# Replacements in a minibinder against a DUF3574 protein

The target is a DUF3574 domain-containing protein from Alphaproteobacteria.

Target sequence: MRTAQLFFGQNVGGKPGVSAAEFRKFVDEELTPRFPSGLTVLEGGGQWKGDENKLIREASKVVVLVLPNGIDANLKLNAARKAYKARFNQESVLLVTQPACVDF

Starting binder: GESIPDLLIQLVIAVKNKDEKSVKKALKKLKKKGMEVIMDDDGLGKSYKQIAFNLAILLRRVMKGDKKSKKRIKKLKKFVASN

In silico complex, binder last:
């Protein structure tokens, strides 16, 4: 078993562009069918003010999964990353995997 | 020995500098410590900025559980200020 973290950027062209409703639709259509055991959505957020004198930080959603090792899980992860990039014109979806801890 | 937070800092710097050799080296060391980082390379130049931003989010999440987080944040701030 391993954990996987997917980092889904919320900005388009450096501007806010993926709404909460659009992200939820993506989760329902592309993530839940591929990962029916469940997923956790975390805010990767920076603070956003909207004043021209303020530095605008990009926001990301972090989706956490617990997955079996192996090629089938990797194919599903890659398909989800490609679907997000295509749907929202994103350049990358960072993926981080680590072994699920604890031997008894 | 380098810690995962130290390696992630090295990775962020290498990505920002587009230093492919340093990126590959940091990724290999992270994988050896159990963290596999998989990045897109679509060739559009913009991907390195988004990658660096998301690595910084990862780094902050990792450092929240680390006693030395304040020192590492201070070192990163000094590096950014000097560049």
């Amino acid at each position: 078993m391993r954990t996987a973290q997917l980092f889904f950027g919320q900005n388009v062209g450096g501007k806010p562009g993926v709404s909460a409703a659009e992200f939820r639709k993506f989760v329902d259509e592309e993530l839940t069918p591929r990962f029916p055991s469940g997923l956790t959505v975390l805010e990767g957020g920076g603070q956003w003010k909207g004043d021209e004198n303020k530095l605008i930080r990009e926001a990301s959603k972090v989706v956490v999964l617990v997955l079996p090792n192996g090629i089938d899980a990797n194919l599903k992860l890659n398909a989800a990353r490609k679907a997000y990039k295509a749907r929202f014109n994103q350049e990358s979806v960072l993926l981080v995997t680590q072994p699920a801890c604890v031997d008894f | 020995g380098e810690s995962i937070p130290d390696l992630l800092i090295q990775l962020v710097i290498a990505v920002k500098n587009k230093d492919e050799k340093s990126v590959k080296k940091a990724l290999k060391k992270l994988k050896k410590k159990g963290m596999e980082v998989i990045m897109d390379d679509d060739g559009l130049g913009k991907s390195y900025k988004q990658i660096a931003f998301n690595l910084a989010i990862l780094l902050r999440r990792v450092m929240k559980g680390d006693k030395k987080s304040k020192k590492r944040i201070k070192k990163l701030k000094k590096f950014v200020a000097s560049n």

All structures and binding outcomes here come from computed models, with nothing measured.

## Glycine 34 to proline, lysine 46 to leucine, phenylalanine 53 to tyrosine

In the binder's loops, Gly34 grazes target residues 97–99 and Lys46 rests on target Glu91. Helical Phe53 meets target Glu58 and Ala59.

Predicted binding is far weaker, so the starting design remains the incumbent. The mutant cannot be placed reliably, leaving no contacts to explain the loss.

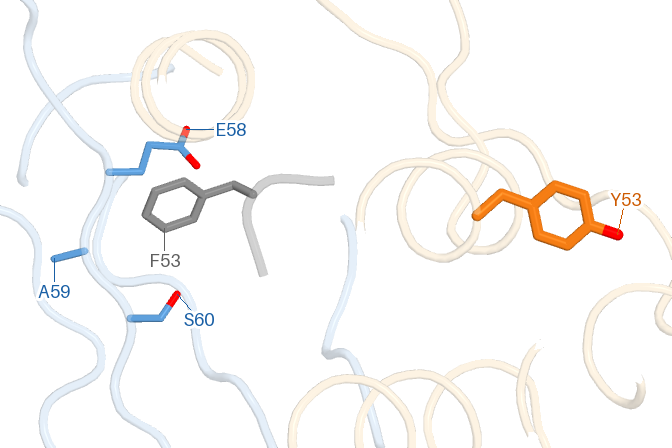
Phenylalanine 53 to tyrosine, overlaid on the earlier pose, with the old side chain gray, the new orange, and target Glu58, Ala59 and Ser60 blue. In every panel, a dashed line is a polar contact in that particular model; the description keeps to bonds found in a majority of the models.

## Glutamate 36 to tyrosine, lysine 46 to proline

Binder Glu36, in a strand, pairs backbones with target Thr97, while Lys46 lies against target Glu91.

Predicted binding is stronger, and this mutant becomes the incumbent. Tyr36 keeps the pairing and adds packing against Thr97. Pro46 only brushes Glu91, and binder Gln50 loses its hydrogen bonds to the target backbone. An uncharged strand residue or a stiffer loop may help, but neither is tested alone.

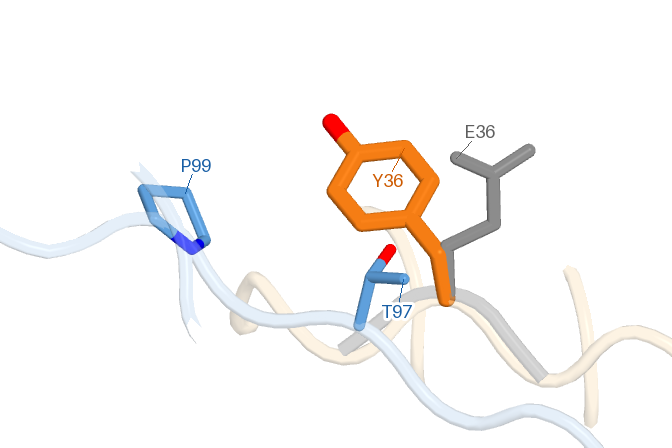
Glutamate 36 to tyrosine, beside target Thr97 and Pro99.

## Methionine 39 to leucine, asparagine 54 to leucine, isoleucine 57 to threonine

The binder's loop Met39 hardly reaches the target. On its third helix, Asn54 contacts target Phe7 and Leu94 and hydrogen-bonds to target Ser60, while Ile57 covers target Phe7 and Gly44.

The mutant is predicted to bind more weakly and is dropped. Leu39 stays marginal, and Leu54 and Thr57 keep their packing partners. Leucine's side chain cannot bond to Ser60, however, which plausibly contributes.

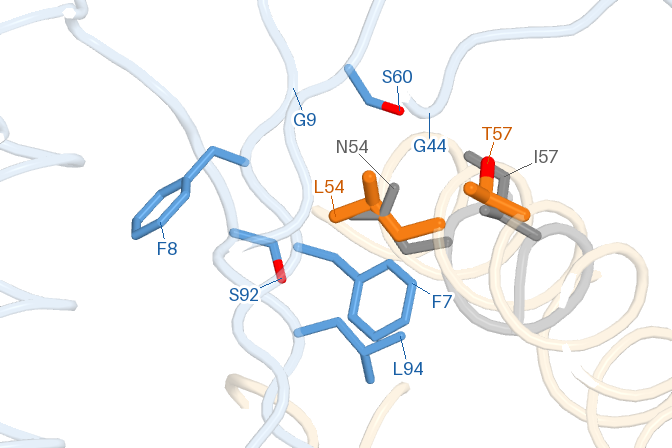
Isoleucine 57 to threonine and asparagine 54 to leucine, near target Phe7, Gly44, Ser60 and Leu94.

## Glycine 34 to leucine, isoleucine 38 to valine, isoleucine 57 to leucine

Binder Gly34 sits just before the strand, where Ile38 holds target Leu95 through backbone pairing and packing. Ile57 touches target Phe7 and Gly44.

Predicted binding weakens sharply, and the incumbent stands. No dependable pose emerges. Lost glycine flexibility or reduced packing from the shorter valine could be responsible, though no contacts confirm either.

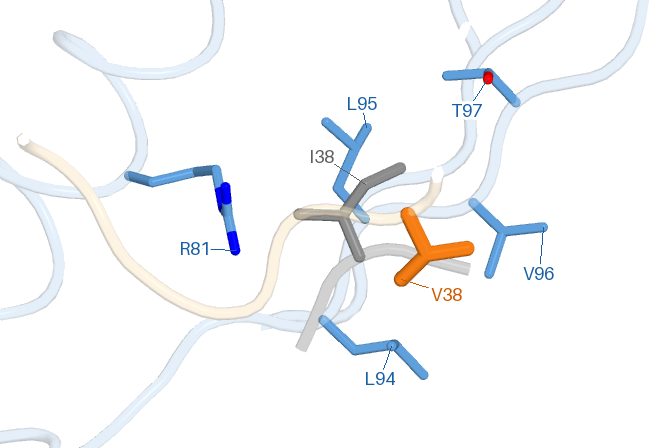
Isoleucine 38 to valine, with target Arg81, Leu95 and Thr97.

## Glutamine 50 to tyrosine, phenylalanine 53 to asparagine, arginine 61 to leucine

Along the binder's third helix, Gln50 hydrogen-bonds to target Gln90 and Ser92, Phe53 leans on target Trp48 and Glu58, and Arg61 bonds to target Gln5.

Weaker predicted binding rules this mutant out. Tyr50 bonds to target Gln90 and the Gly9 backbone, Asn53 keeps its neighbours, and Leu61 contacts target Phe7 and Val62. Elsewhere, binder Met35 and Asp40 lose some packing. The bulky tyrosine may shift the binder, or asparagine may cover too little surface.

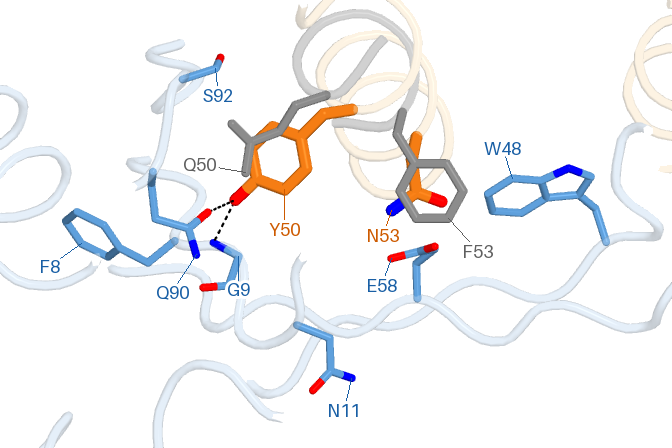
Glutamine 50 to tyrosine and phenylalanine 53 to asparagine, among target Gly9, Trp48, Glu58 and Gln90.

## Aspartate 40 to histidine, phenylalanine 53 to tyrosine, lysine 77 to methionine

Binder Asp40, in a loop, forms salt bridges with target Arg81 and Lys85 and bonds to the target's Val93 backbone. Phe53 and Lys77, the latter on the fourth helix, both touch target Trp48.

The incumbent stays, as predicted binding is much weaker. His40 trades those bonds for a hydrogen bond to the target's Glu91 backbone. Tyr53 leaves Trp48, and Met77 scarcely reaches it. Removing the acid beside a positive patch is a likely cost.

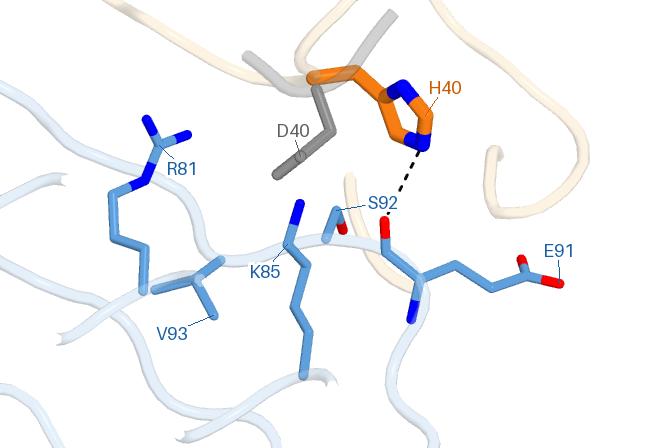
Aspartate 40 to histidine, facing target Arg81, Lys85 and Glu91.

## Tyrosine 36 to glutamate, proline 46 to glycine, phenylalanine 53 to arginine

Binder Tyr36 lies along target Thr97, Pro46 skims target Glu91, and Phe53 contacts target Trp48 and Glu58.

Predicted binding is weaker, and nothing is kept. Arg53 gains a salt bridge with Glu58 but loses Trp48, Glu36 retains only backbone pairing, and Gly46 remains peripheral. The new charge pair apparently cannot offset the other changes.

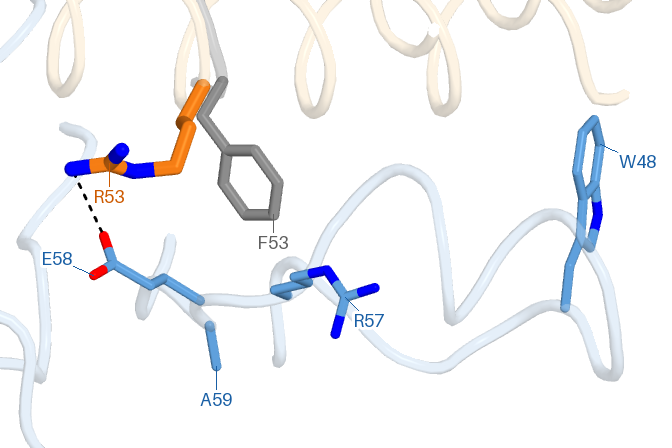
Phenylalanine 53 to arginine, near target Trp48 and Glu58.

## Aspartate 40 to alanine, serine 47 to glycine, leucine 58 to phenylalanine

Binder Asp40 pairs with target Arg81 and Lys85, loop Ser47 touches target Glu91, and helical Leu58 sits on target Phe7 and Val96.

This mutant is discarded with far weaker predicted binding. Ala40 merely contacts target Ser92, while Gly47 makes a backbone bond to Glu91. Phe58 additionally reaches target Gln5, which loses its bond to binder Arg61. The missing salt bridges are again the leading suspect.

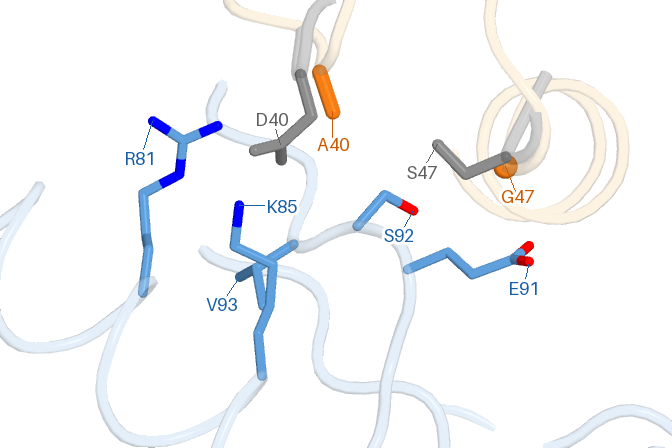
Aspartate 40 to alanine and serine 47 to glycine, with target Arg81, Lys85 and Glu91.

## Glycine 34 to histidine, isoleucine 57 to leucine

Binder Gly34 lightly touches target residues 97–99, and Ile57 rests on target Phe7 and Gly44.

Predicted binding is essentially unchanged, so the incumbent remains. His34 contacts target Pro99, Leu57 keeps the same partners, and binder Arg60 bonds to the target's Gly45 backbone. Leu57 seems tolerated, pointing to Leu34 or Val38 in the earlier mutant that shared it.

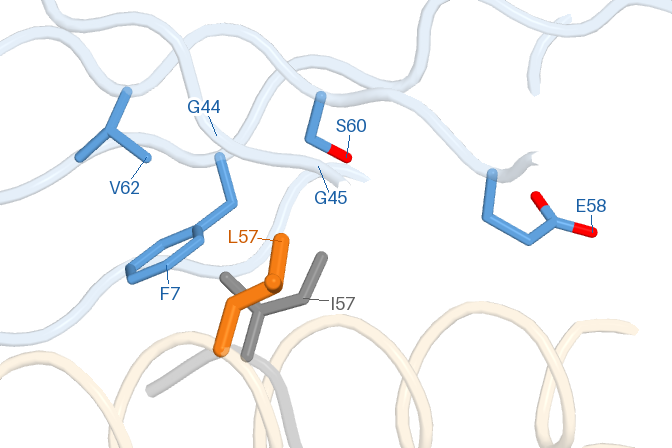
Isoleucine 57 to leucine, beside target Phe7, Gly44 and Gly45.

## Glycine 34 to phenylalanine, tyrosine 36 to isoleucine, phenylalanine 53 to tyrosine

Binder Gly34 borders the interface, Tyr36 pairs with target Thr97, and Phe53 meets target Trp48 and Glu58.

A large loss of predicted binding leaves the incumbent in place. Without a trustworthy pose, the cause is uncertain. Every mutant carrying Tyr53 has fared badly, suggesting that its hydroxyl fits poorly, although it never appears alone.

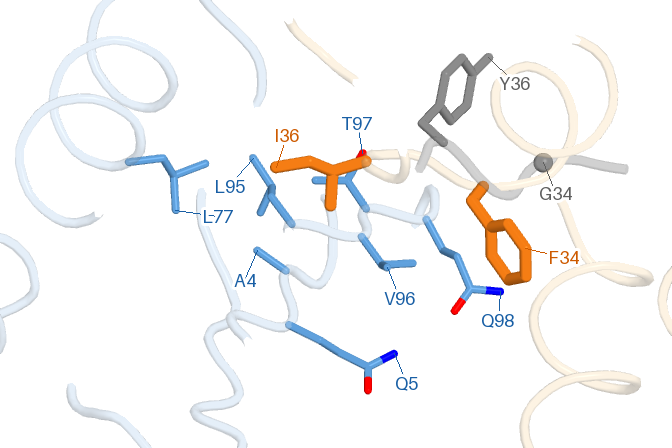
Tyrosine 36 to isoleucine and glycine 34 to phenylalanine, overlaid on the earlier pose near target Val96, Thr97 and Gln98.

## Tyrosine 36 to threonine, glutamine 50 to threonine, arginine 61 to serine

Binder Tyr36 packs against target Thr97. Gln50 bonds to target Gln90 and Ser92, and Arg61 to target Gln5.

Predicted binding holds about level, and the incumbent is retained. Thr36 keeps only backbone pairing, Thr50 grazes Ser92, and Ser61 has no lasting contact. The lost side-chain interactions therefore look dispensable. Threonine's preference for strands may help at position 36.

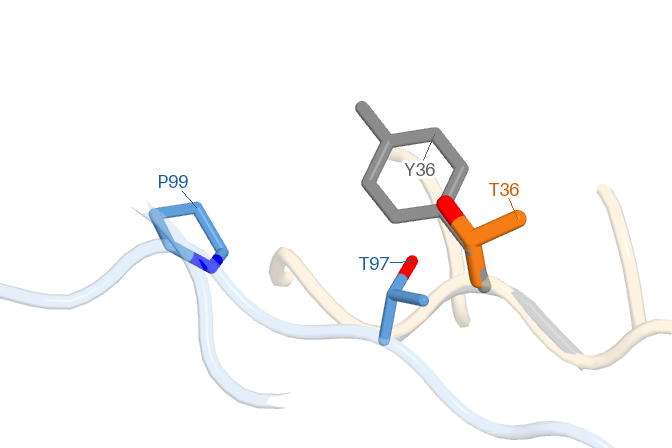
Tyrosine 36 to threonine, alongside target Thr97 and Pro99.

## Aspartate 40 to glutamate, isoleucine 57 to glutamate, arginine 60 to tyrosine

Binder Asp40 bridges target Arg81 and Lys85, Ile57 covers target Phe7 and Gly44, and helical Arg60 just reaches target Gly45.

The mutant roughly matches the incumbent in predicted binding and is not adopted. Glu40 preserves the salt bridges, Glu57 contacts target Phe7 and Ala59, and Tyr60 finds no stable partner. At position 40, charge appears to matter more than length.

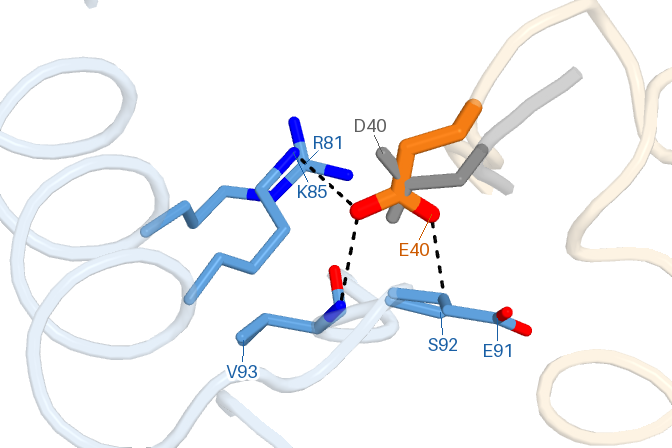
Aspartate 40 to glutamate, facing target Arg81, Lys85 and Ser92.

## Tyrosine 36 to aspartate, isoleucine 51 to asparagine

Binder Tyr36 lies against target Thr97, and helical Ile51 against target Ser92.

Predicted binding weakens, so neither replacement is kept. Asp36 retains only backbone pairing, and Asn51 swaps packing for a hydrogen bond to Ser92. Since Thr36 also lacks the packing without evident harm, aspartate's charge, its poor fit to strands or the polarity of Asn51 are likelier causes.

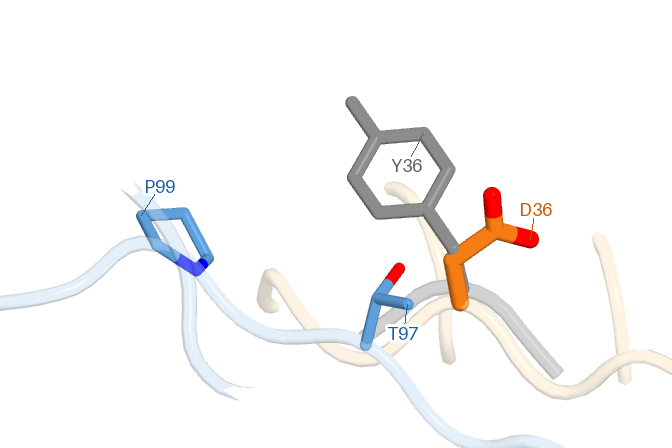
Tyrosine 36 to aspartate, near target Thr97 and Pro99.

## Serine 47 to glycine, lysine 77 to glutamate, lysine 78 to methionine

Binder Ser47 touches target Glu91. On the fourth helix, Lys77 rests on target Trp48 and Lys78 forms a salt bridge with target Asp51.

Stronger predicted binding makes this mutant the incumbent. Glu77 stays on Trp48, Met78 gives up the salt bridge and brushes Trp48, and Gly47 makes only faint contact. Binder Gln50 regains a bond to the target's Ser92 backbone. These contacts hardly explain the gain, though less repulsion within the lysine-rich helix might.

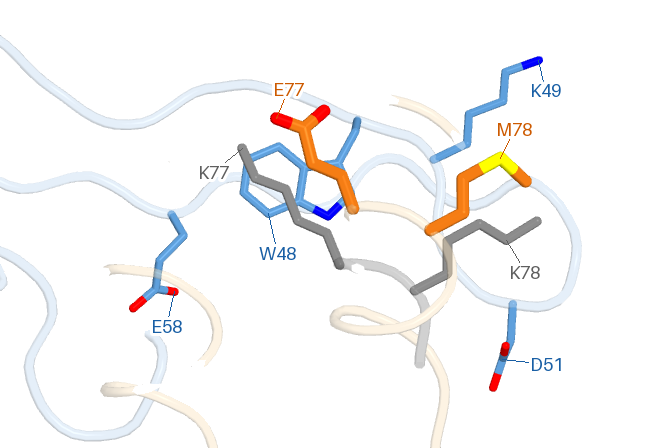
Lysine 77 to glutamate and lysine 78 to methionine, with target Trp48, Lys49 and Asp51.

## Glycine 47 to tryptophan, isoleucine 51 to glutamate, asparagine 54 to leucine

Binder Gly47 skims target Glu91 and Ser92, and Ile51 contacts that serine. Asn54 touches target Phe7 and Leu94 while bonding to target Ser60.

Binding is predicted to be weaker, and the incumbent holds. Trp47 reaches target Lys15 and Glu51 bonds to Ser92, but Leu54 loses Ser60 and Phe7. Binder Asp40 also loses its bond to target Val93. This second setback with Leu54 suggests a preference for asparagine.

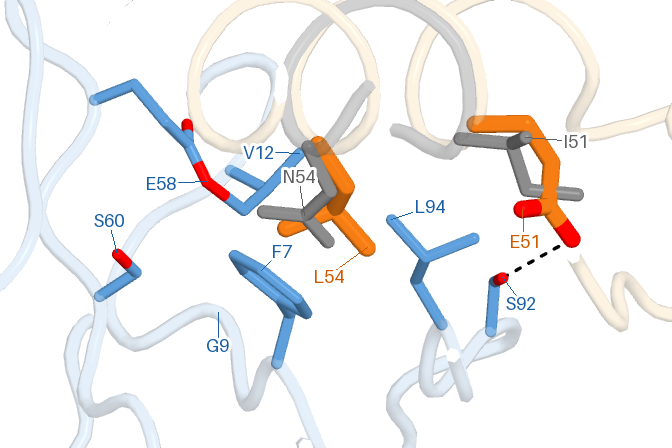
Asparagine 54 to leucine and isoleucine 51 to glutamate, among target Phe7, Ser60, Ser92 and Leu94.

## Glycine 47 to asparagine, glutamine 50 to tyrosine, serine 82 to tryptophan

Binder Gly47 sits lightly by target Glu91, Gln50 bonds to target Gln90 and Ser92, and Ser82, near the chain's end, has no regular partner.

Predicted binding drops steeply, and the mutant is set aside. Asn47 contacts Glu91, Trp82 grazes target Glu43, and Tyr50 rests on Ser92 without hydrogen bonds. As threonine is tolerated at position 50, tyrosine's bulk seems a likelier problem than the missing bonds.

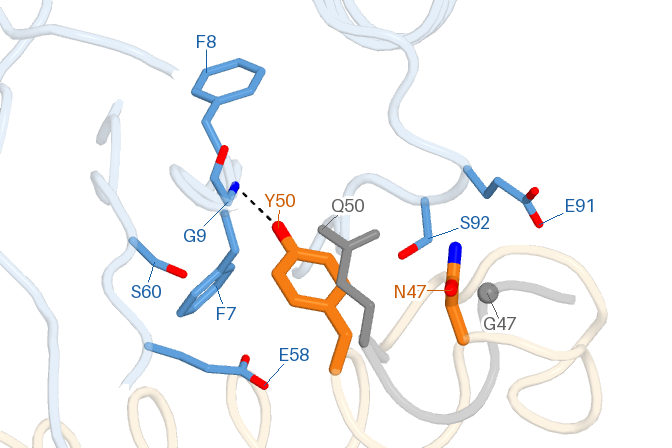
Glutamine 50 to tyrosine and glycine 47 to asparagine, near target Gly9, Glu91 and Ser92.

## Methionine 35 to lysine, proline 46 to lysine, leucine 55 to isoleucine

Just before the binder's strand, Met35 lies on target Val96 and Gln98. Pro46 now rests on target Glu91, and helical Leu55 on target Leu94.

The mutant has far weaker predicted binding and is rejected. Its placement is unreliable, so contacts offer no explanation. Putting a charge beside hydrophobic Val96 is one possible cost, as is placing a beta-branched residue in the helix.

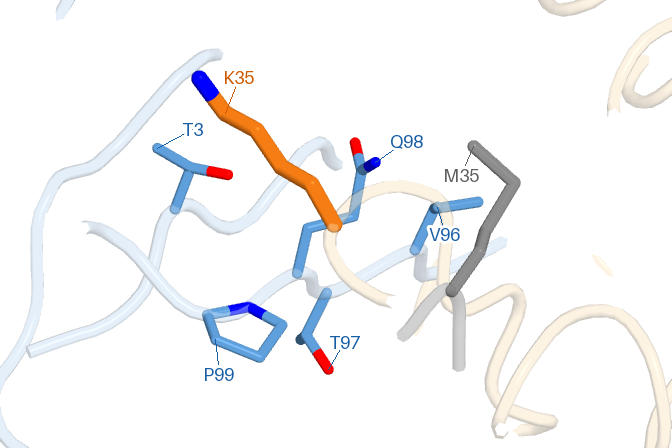
Methionine 35 to lysine, overlaid on the earlier pose beside target Val96 and Gln98.

## The final design

The best design carries glutamate 36 to tyrosine, lysine 46 to proline, serine 47 to glycine, lysine 77 to glutamate and lysine 78 to methionine. Its interface is confidently modelled, and its predicted binding is far stronger than the starting binder's.

Final binder: GESIPDLLIQLVIAVKNKDEKSVKKALKKLKKKGMYVIMDDDGLGPGYKQIAFNLAILLRRVMKGDKKSKKRIKKLEMFVASN

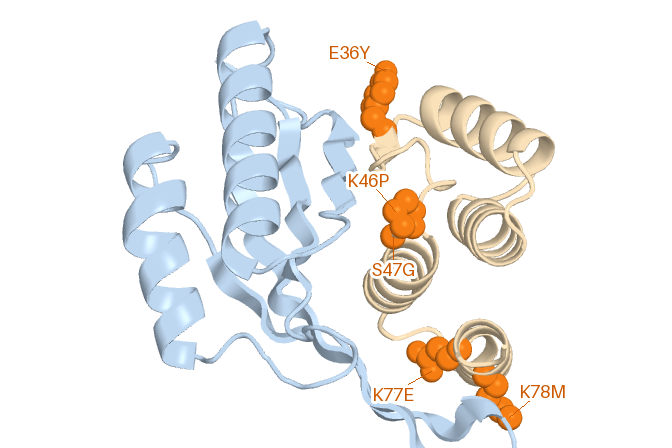
The final complex, with the target pale blue, the binder pale orange and the replaced side chains as orange spheres.

## What this target wants

The predictions favor a binder strand that pairs with target Thr97 and Leu95 through positions 36 and 38, with tyrosine or threonine at 36. Hydrophobic Met35, Val37 and Ile38 supply packing there. The clearest preference is for aspartate or glutamate at binder position 40, facing target Arg81 and Lys85.

On the binder's third helix, the favored design sets Leu55, Ile57 and Leu58 over target Phe7, Leu94 and Val96, although position 57 tolerates change. Ile51 packs against target Ser92, Asn54 bonds to target Ser60, and Phe53 meets target Trp48 and Glu58. Binder positions 50 and 61 accept small polar residues. At the binder's edges, Pro46, Gly47, Glu77 and Met78 accompany stronger predicted binding.

Because replacements come in groups, individual preferences remain inferences. The predictions argue against a binder that lacks the acid at 40, or that has an acid at 36, tyrosine at 50 or 53, a polar residue at 51, or leucine at 54.